Client: The target is a polyketide cyclase/dehydrase from the Bacteroidota/Chlorobiota group.

Target sequence: MNRMLTITFLAAAMTAQAQQSNTHFSNTLETTASAERIWQIWTDVPNWKEWDSGLQSAELRGPFQVGTKGVLIPDKGPRSTFVIDSIVPNESYTFRTKLPLGSLYVRRYLTSDAGKTRFTHEVWFTGLTKRLFAKALGRNYRAMLPDVMKKINAIALNNE

Starting binder: SKEEIKALIAQLEEEKAVAIYLIAILKAMYEESSDKEEKFYYAYYKMLTENVLPEVKQELVEAKEALANA

Folding the sequences together gives this model.
């Protein structure tokens, strides 16, 4: 068995782990920007509107840490409160937005390999209403992720 | 396959039931609220009533037709 094939299989399996479903989906983009720059853009909540399509504004009510609450105002739909659910500094974070009888989770994480950075936006729905809100909100969110992430990449490369 | 279509129908029936239940709850809640919570409840009530429940009902019609023709 070729050692290159084994290594390639493991790398492909890692990227294929983000298998798509209606209630749980992700998008990954490779960038020449540094992981640190992506992290800075992601954690700058007031400026999320510059790349997050369909978002009018966002604000965090305190420091970027677990348990801090924030506000999202979408172009269409109600003002929503979110909470920072988990952080692995310079690597990943998750925030949770409350939905009627469910929740919407967004996780963003970095991987680096051979001088190239990959960044991933992961989205999933939970609760009794997960299939309903995957249908109502998730399909559009899923469709927008590639463009959202290209905008992040453009910002990162223009400011390095 | 017929088995996949039957599973889809069961899933859509559950989605329909949950949507109907949530619509009733949200209607009661926004009619009882008097502040910014009213906007939150009303927005989700409208989304479910005008878009989501009609879509689920239509998908259910189509799935049942597909089963009958399978």
């Amino acid at each position: 068995m070729n050692r290159m094939l084994t290594i390639t299989f493991l790398a492909a399996a890692m990227t294929a782990q983000a298998q798509q479903s209606n209630t749980h989906f992700s998008n990954t983009l490779e960038t020449t920007a540094s992981a640190e720059r992506i992290w800075q853009i992601w954690t700058d909540v007031p400026n999320w509107k510059e790349w997050d399509s369909g978002l009018q504004s966002a604000e965090l009510r305190g420091p970027f840490q677990v348990g801090t609450k924030g506000v999202l105002i979408p172009d269409k739909g109600p003002r929503s409160t979110f909470v920072i659910d988990s952080i692995v500094p310079n690597e990943s974070y998750t925030f949770r937005t409350k939905l009627p009888l469910g929740s919407l989770y967004v996780r963003r994480y970095l991987t680096s390999d051979a001088g190239k950075t990959r960044f991933t936006h992961e989205v999933w729905f939970t609760g009794l209403t997960k299939r309903l809100f995957a249908k109502a909100l998730g399909r559009n969110y899923r469709a927008m992720l590639p463009d959202v992430m290209k905008k992040i990449n453009a910002i990162a490369l223009n400011n390095e | 396959s017929k088995e996949e279509i039957k599973a889809l129908i069961a899933q859509l029936e559950e989605e329909k039931a949950v949507a109907i239940y949530l619509i009733a709850i949200l209607k009661a809640m926004y009619e009882e609220s008097s502040d910014k919570e009213e906007k939150f409840y009303y927005a989700y009530y409208k989304m479910l009533t005008e878009n989501v429940l009609p879509e689920v009902k239509q998908e259910l019609v189509e799935a049942k037709e597909a089963l009958a023709n399978a």

Consultant: All the structures and binding effects discussed here are predicted, and none has been measured.

Client: What does E to G at position 55, in the binder's second helix, do?

Consultant: The modelled interface deteriorates sharply. E55 rests against the target's K135 and forms a salt bridge with its R139, while glycine keeps neither contact. Losing the side chain probably matters, and glycine also tends to destabilize helices.

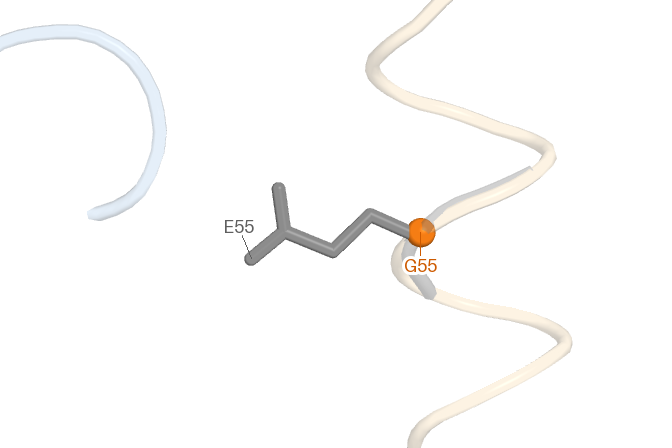
E to G at position 55, with the old binder laid onto the new pose; close-ups show old side chains in gray, new ones in orange and target residues in blue, though none is near enough here. These views use one predicted model apiece and draw its polar contacts as dashes; the text counts only contacts that most of the models share.

Client: How about Y to R at position 44, on the same helix?

Consultant: It is strongly disfavored by the calculation. Y44 lies against the target's P78, L99, P100 and F133, and with arginine the binder cannot be placed reliably. That nonpolar patch presumably suits an aromatic ring better than a charge.

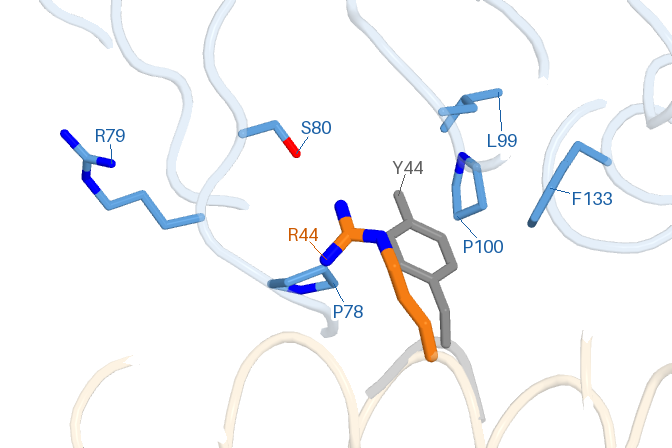
Y to R at position 44, laid onto the earlier pose beside target P78, L99, P100 and F133.

Client: The next round pairs E to Y at position 15 with M to L at position 47.

Consultant: That design is expected to be a much weaker binder. In the first helix, Y15 still touches the target's R131 and K135, but cannot keep the salt bridge to K135. In the second, L47 meets target P78, whereas methionine reaches F133, A136 and L137. Either substitution could be responsible.

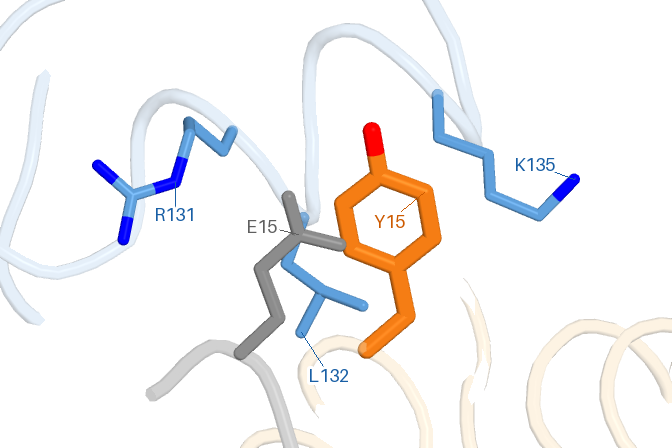
E to Y at position 15, with target R131, L132 and K135.

Client: And Y to I at position 44?

Consultant: This is predicted to diminish binding greatly. Isoleucine keeps the target's P100 and F133 but misses P78 and L99, and the binder's L22 and F40 lose some packing too. Being hydrophobic seems insufficient here without the ring's reach and breadth.

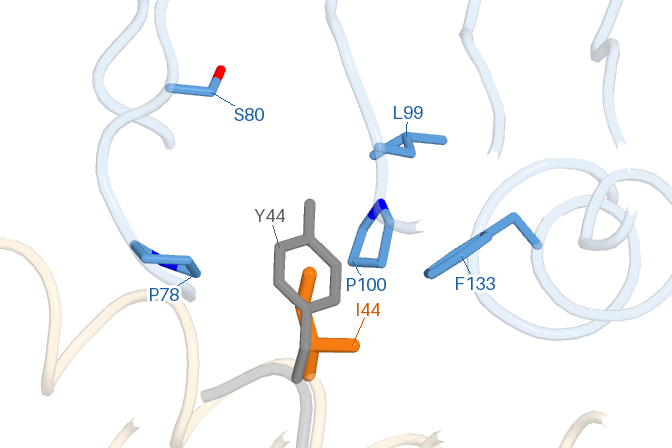
Y to I at position 44, with target P78, L99, P100 and F133.

Client: What about L to D at position 22, with E to L at position 59?

Consultant: The pair makes the design far less likely to bind, by the model, and no dependable pose emerges. L22 sits among the target's P100, L101 and F133, where a carboxylate would probably be costly to bury. Leucine at 59 also cannot reproduce the glutamate's salt bridge to target K135. Their separate effects are unknown.

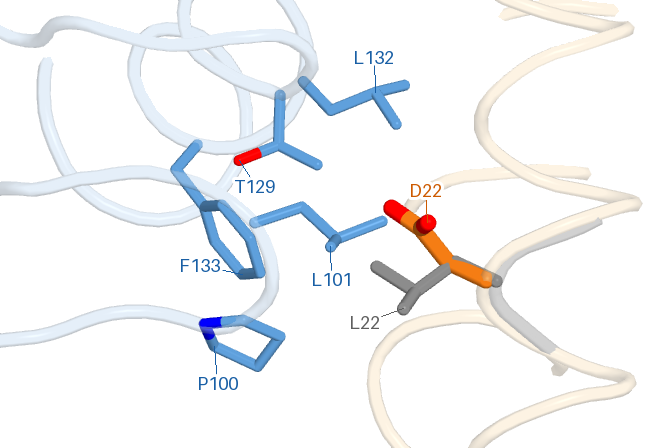
L to D at position 22, laid onto the earlier pose near target P100, L101 and F133.

Client: Next come Q to E at position 11 and A to N at position 43.

Consultant: The modelled interface deteriorates, so the starting design remains the running best. E11 gives up the glutamine's contact with target R131, while N43 touches target P78 as alanine does. The binder's V18 also leaves target L128 and L132, suggesting that the first helix sits less snugly.

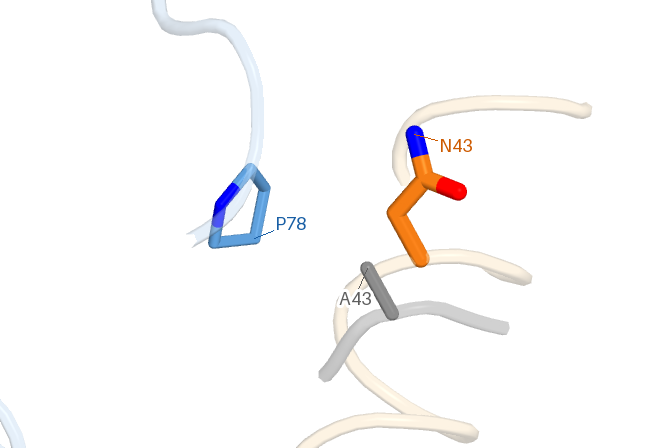
A to N at position 43, with target P78.

Client: What happens with F to E at position 40, in the second helix?

Consultant: The modelled interface improves, and this becomes the running best. F40 touches the target's P100, whereas E40 lies against P78 and forms a salt bridge with R79. An acid plausibly suits this target loop because it complements the arginine.

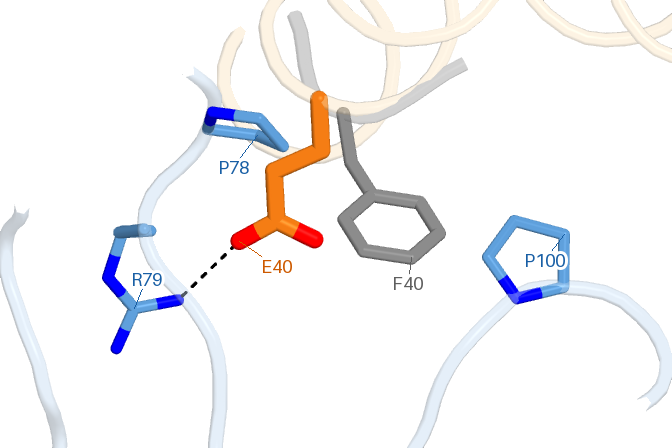
F to E at position 40, with target P78, R79 and P100.

Client: With E40 carried forward, how does Q to E at position 11 fare alone?

Consultant: It is disfavored by the calculation. In the running best, Q11 lies against target R131 and hydrogen-bonds to it. Glutamate keeps the packing and makes a salt bridge instead. An exposed charge pair may not repay the cost of shedding water, so it need not beat a neutral hydrogen bond.

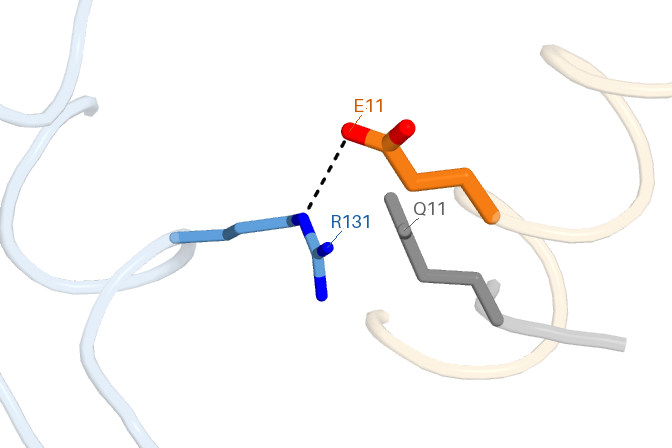
Q to E at position 11, with target R131.

Client: Suppose Q to E at position 11 comes with Q to E at position 58.

Consultant: Then the design is expected to be a much weaker binder. E11 now only grazes target R131, and the binder's V52 loses target L132. Position 58, in the second helix, has no lasting target contact in either form. It appears to add to the penalty, perhaps indirectly.

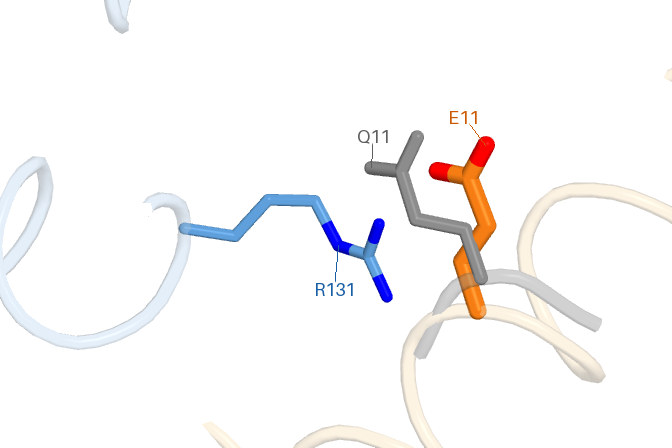
Q to E at position 11 in the paired variant, with target R131.

Client: How do E to Q at position 15 and L to M at position 22 do?

Consultant: Together they are predicted to diminish binding. Q15 stays against target R131, but its link to K135 changes from a salt bridge to a hydrogen bond. M22 keeps target L101 and exchanges P100 for T129. Both substitutions are conservative, yet the lost charge or the altered shape may matter.

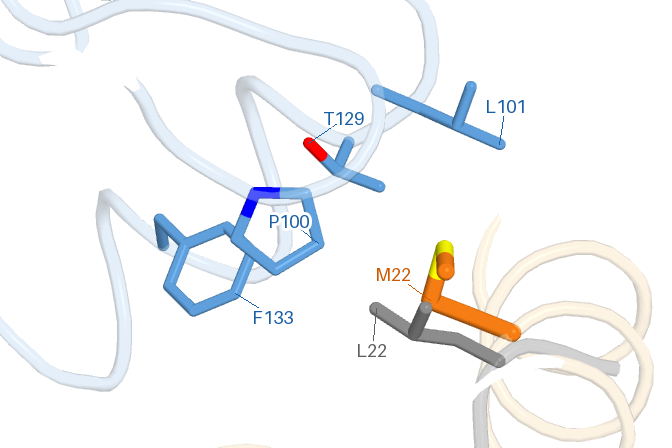
L to M at position 22, with target P100, L101, T129 and F133.

Client: And Q to E at position 58 by itself?

Consultant: By the model, that design is less likely to bind. Neither residue engages the target steadily. Elsewhere, the binder's E37 gains a salt bridge to target R79, while A43 and M47 lose target P78 and F133 respectively. These scattered changes offer no clear explanation.

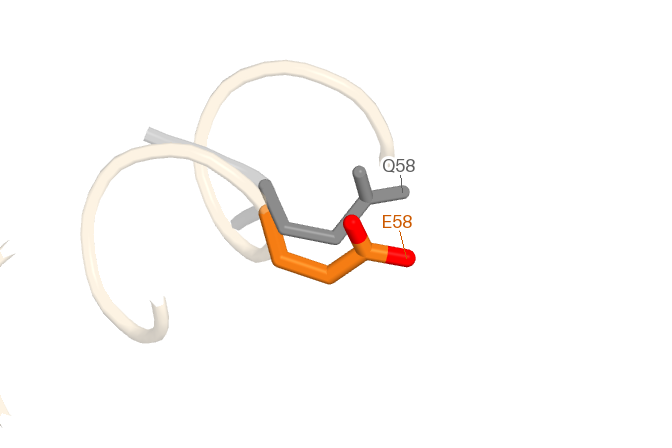
Q to E at position 58, with no target residue close enough to draw.

Client: What of Y to L at position 21, in the first helix, plus A to N at position 43?

Consultant: The calculation disfavors the combination. Y21 brushes target L101, a contact leucine does not maintain. N43 stays on target P78, which the binder's M47 now touches too. Both rounds with N43 fare worse, but neither isolates it.

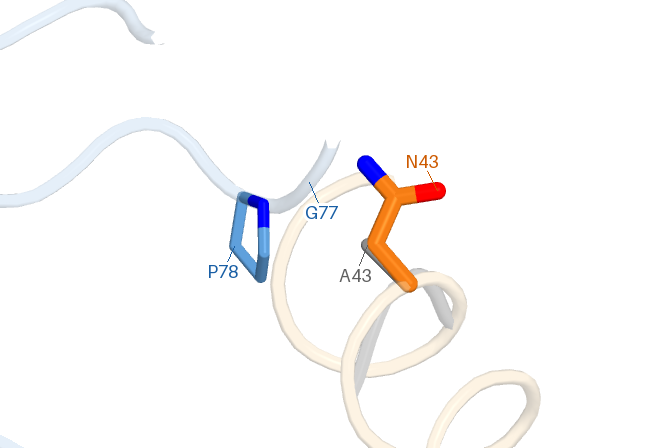
A to N at position 43, with target G77 and P78.

Client: Another round combines A to E at position 19 with Y to G at position 44.

Consultant: Binding is predicted to diminish greatly, and the binder has no trustworthy placement. The small A19 of the first helix sits against target L132, an unpromising neighbor for an acid. Glycine removes the ring at 44 altogether, which fits the earlier losses there, although both substitutions may contribute.

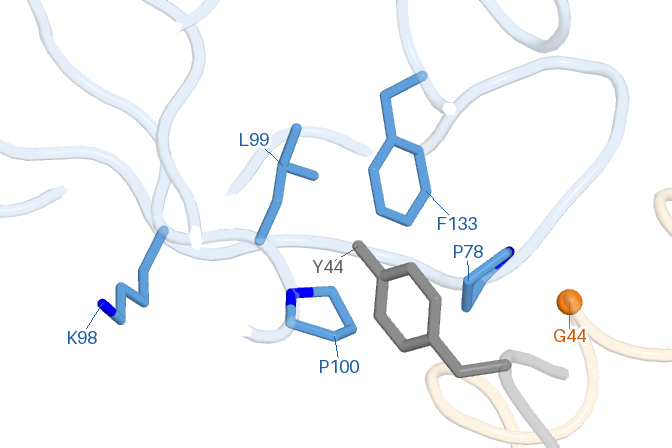
Y to G at position 44, with target P78, L99, P100 and F133.

Client: What follows from Q to D at position 11 and E to R at position 40?

Consultant: The result is expected to be a weaker binder. D11 replaces the hydrogen bond to target R131 with a salt bridge. R40 still touches target P78 but loses the bridge to R79, and the binder's Y44 slips off P78. Repulsion between the arginines is plausible, though the acid at 11 could also cost something.

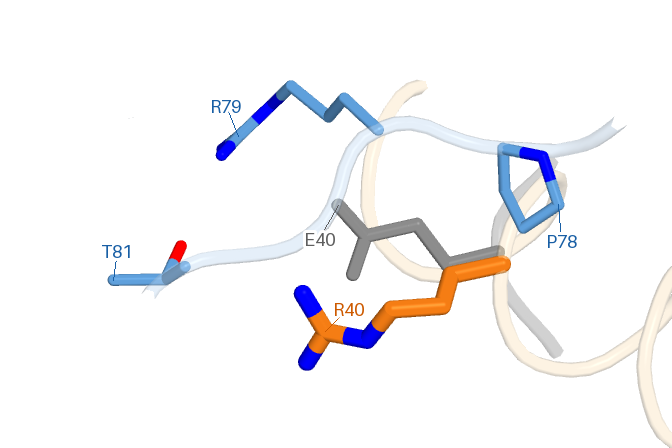
E to R at position 40, with target P78, R79 and T81.

Client: How about Y to H at position 21 with A to R at position 43?

Consultant: The modelled interface deteriorates. H21 loses the tyrosine's faint contact with target L101. R43 keeps target P78, but the binder's E40 no longer pairs with target R79. A bulky positive residue one helical turn from E40 might disturb that pairing.

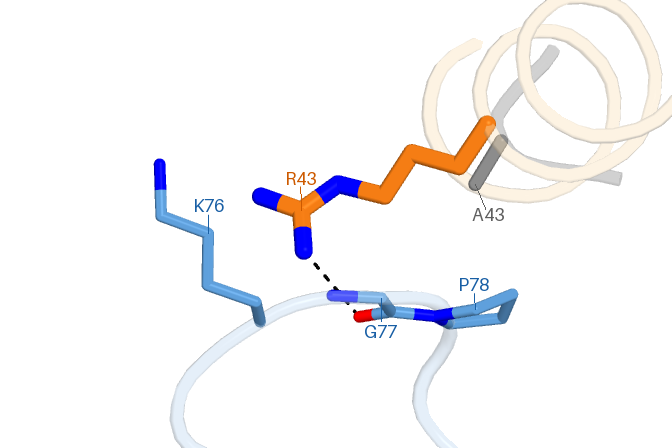
A to R at position 43, with target K76, G77 and P78.

Client: And S to E at position 34, in the binder's loop?

Consultant: This is disfavored by the calculation. Neither side chain holds a target contact. The binder's Y41 gains target L99 and P100, while A43 and M47 lose some packing, so the contacts leave the cause unclear.

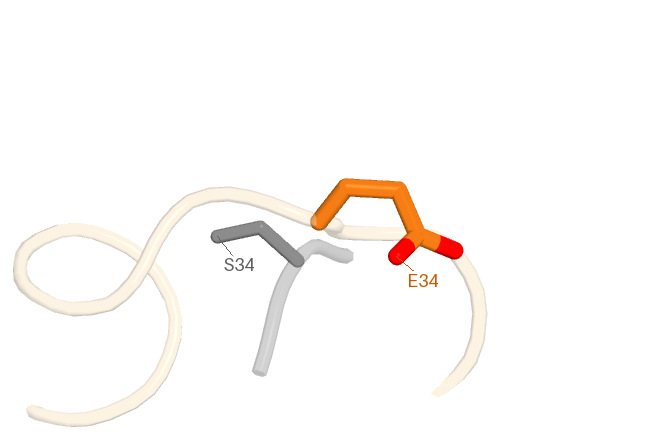
S to E at position 34, with no target residue near enough to show.

Client: What about L to E at position 8, in the first helix, with M to R at position 47?

Consultant: The pair is predicted to boost binding greatly, and both join E40 in the running best. Neither new residue contacts the target steadily, so the methionine's packing against target F133, A136 and L137 is gone. The pose shifts: binder E37 pairs with target R79, Y41 meets target P100, and Y44 reaches target G77, while E40 loses its salt bridge. The gain may come from this new seating, and neither substitution can be credited alone.

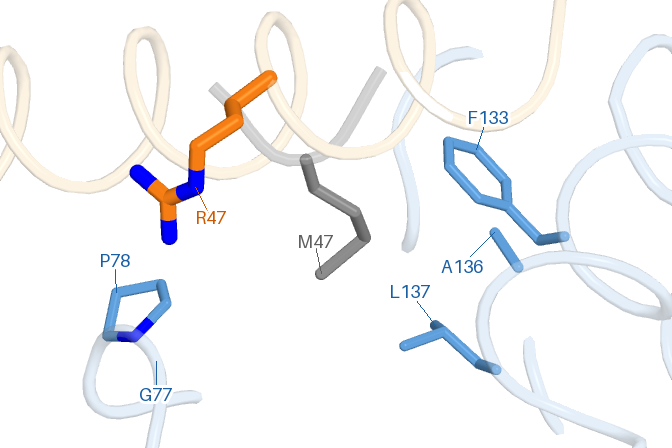
M to R at position 47, with target G77, P78, F133, A136 and L137.

Client: On that design, what do E to L at position 14 and E to W at position 55 do?

Consultant: Predicted binding is about unchanged, and the running best stays. L14, in the first helix, loses a marginal contact with target L128. W55 lies against target K135 and R139 without the glutamate's salt bridge. Binder E8 and E15 gain bridges to target R131 as Q11 loses its hydrogen bond. Given the glycine result, packing at 55 may matter more than charge, though the other changes could be compensating.

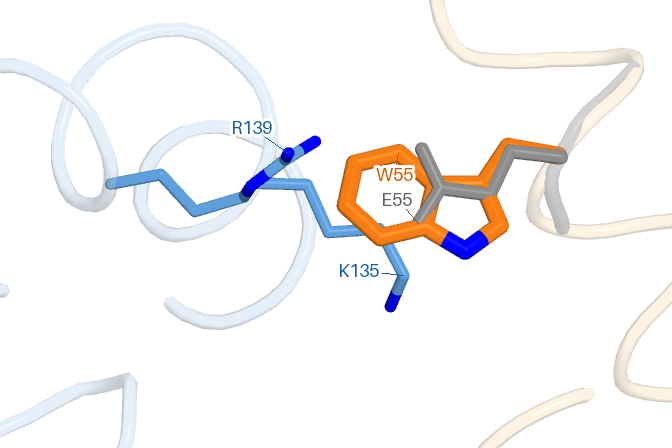
E to W at position 55, with target K135 and R139.

Client: Which design is best overall?

Consultant: It carries L to E at position 8, F to E at position 40 and M to R at position 47. It is expected to be a much stronger binder than the start, and its interface is modelled with confidence.

Final binder: SKEEIKAEIAQLEEEKAVAIYLIAILKAMYEESSDKEEKEYYAYYKRLTENVLPEVKQELVEAKEALANA

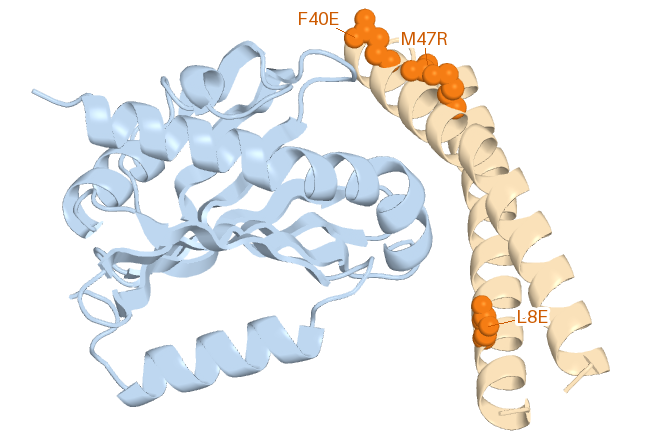
The whole final complex, with the target pale blue, the binder pale orange and the side chains that differ from the start as orange spheres.

Client: What does this target want from a binder?

Consultant: The predictions favor a nonpolar center with polar and acidic edges. On the binder's first helix, V18, A19, Y21 and L22 cover the target around P100, L101, L128, L132 and F133. On the second, Y41, Y44 and Y45 lay aromatic rings over the target's P78 and P100 region, while L48, T49, V52 and V56 follow its helix from L132 to L137.

At the edges, they favor binder acids at 15 and 59 for target K135, and one at 37 or 40, depending on the pose, for target R79. Position 55 seems to need a side chain long enough to reach target K135 and R139, and neutral glutamine at 11 is preferred opposite target R131.

They disfavor replacing Y44, putting glycine at 55, and adding acids indiscriminately, as at 11, 34 or 58. Charges at the nonpolar positions 19 and 22 also look unfavorable, although that evidence comes only from paired substitutions.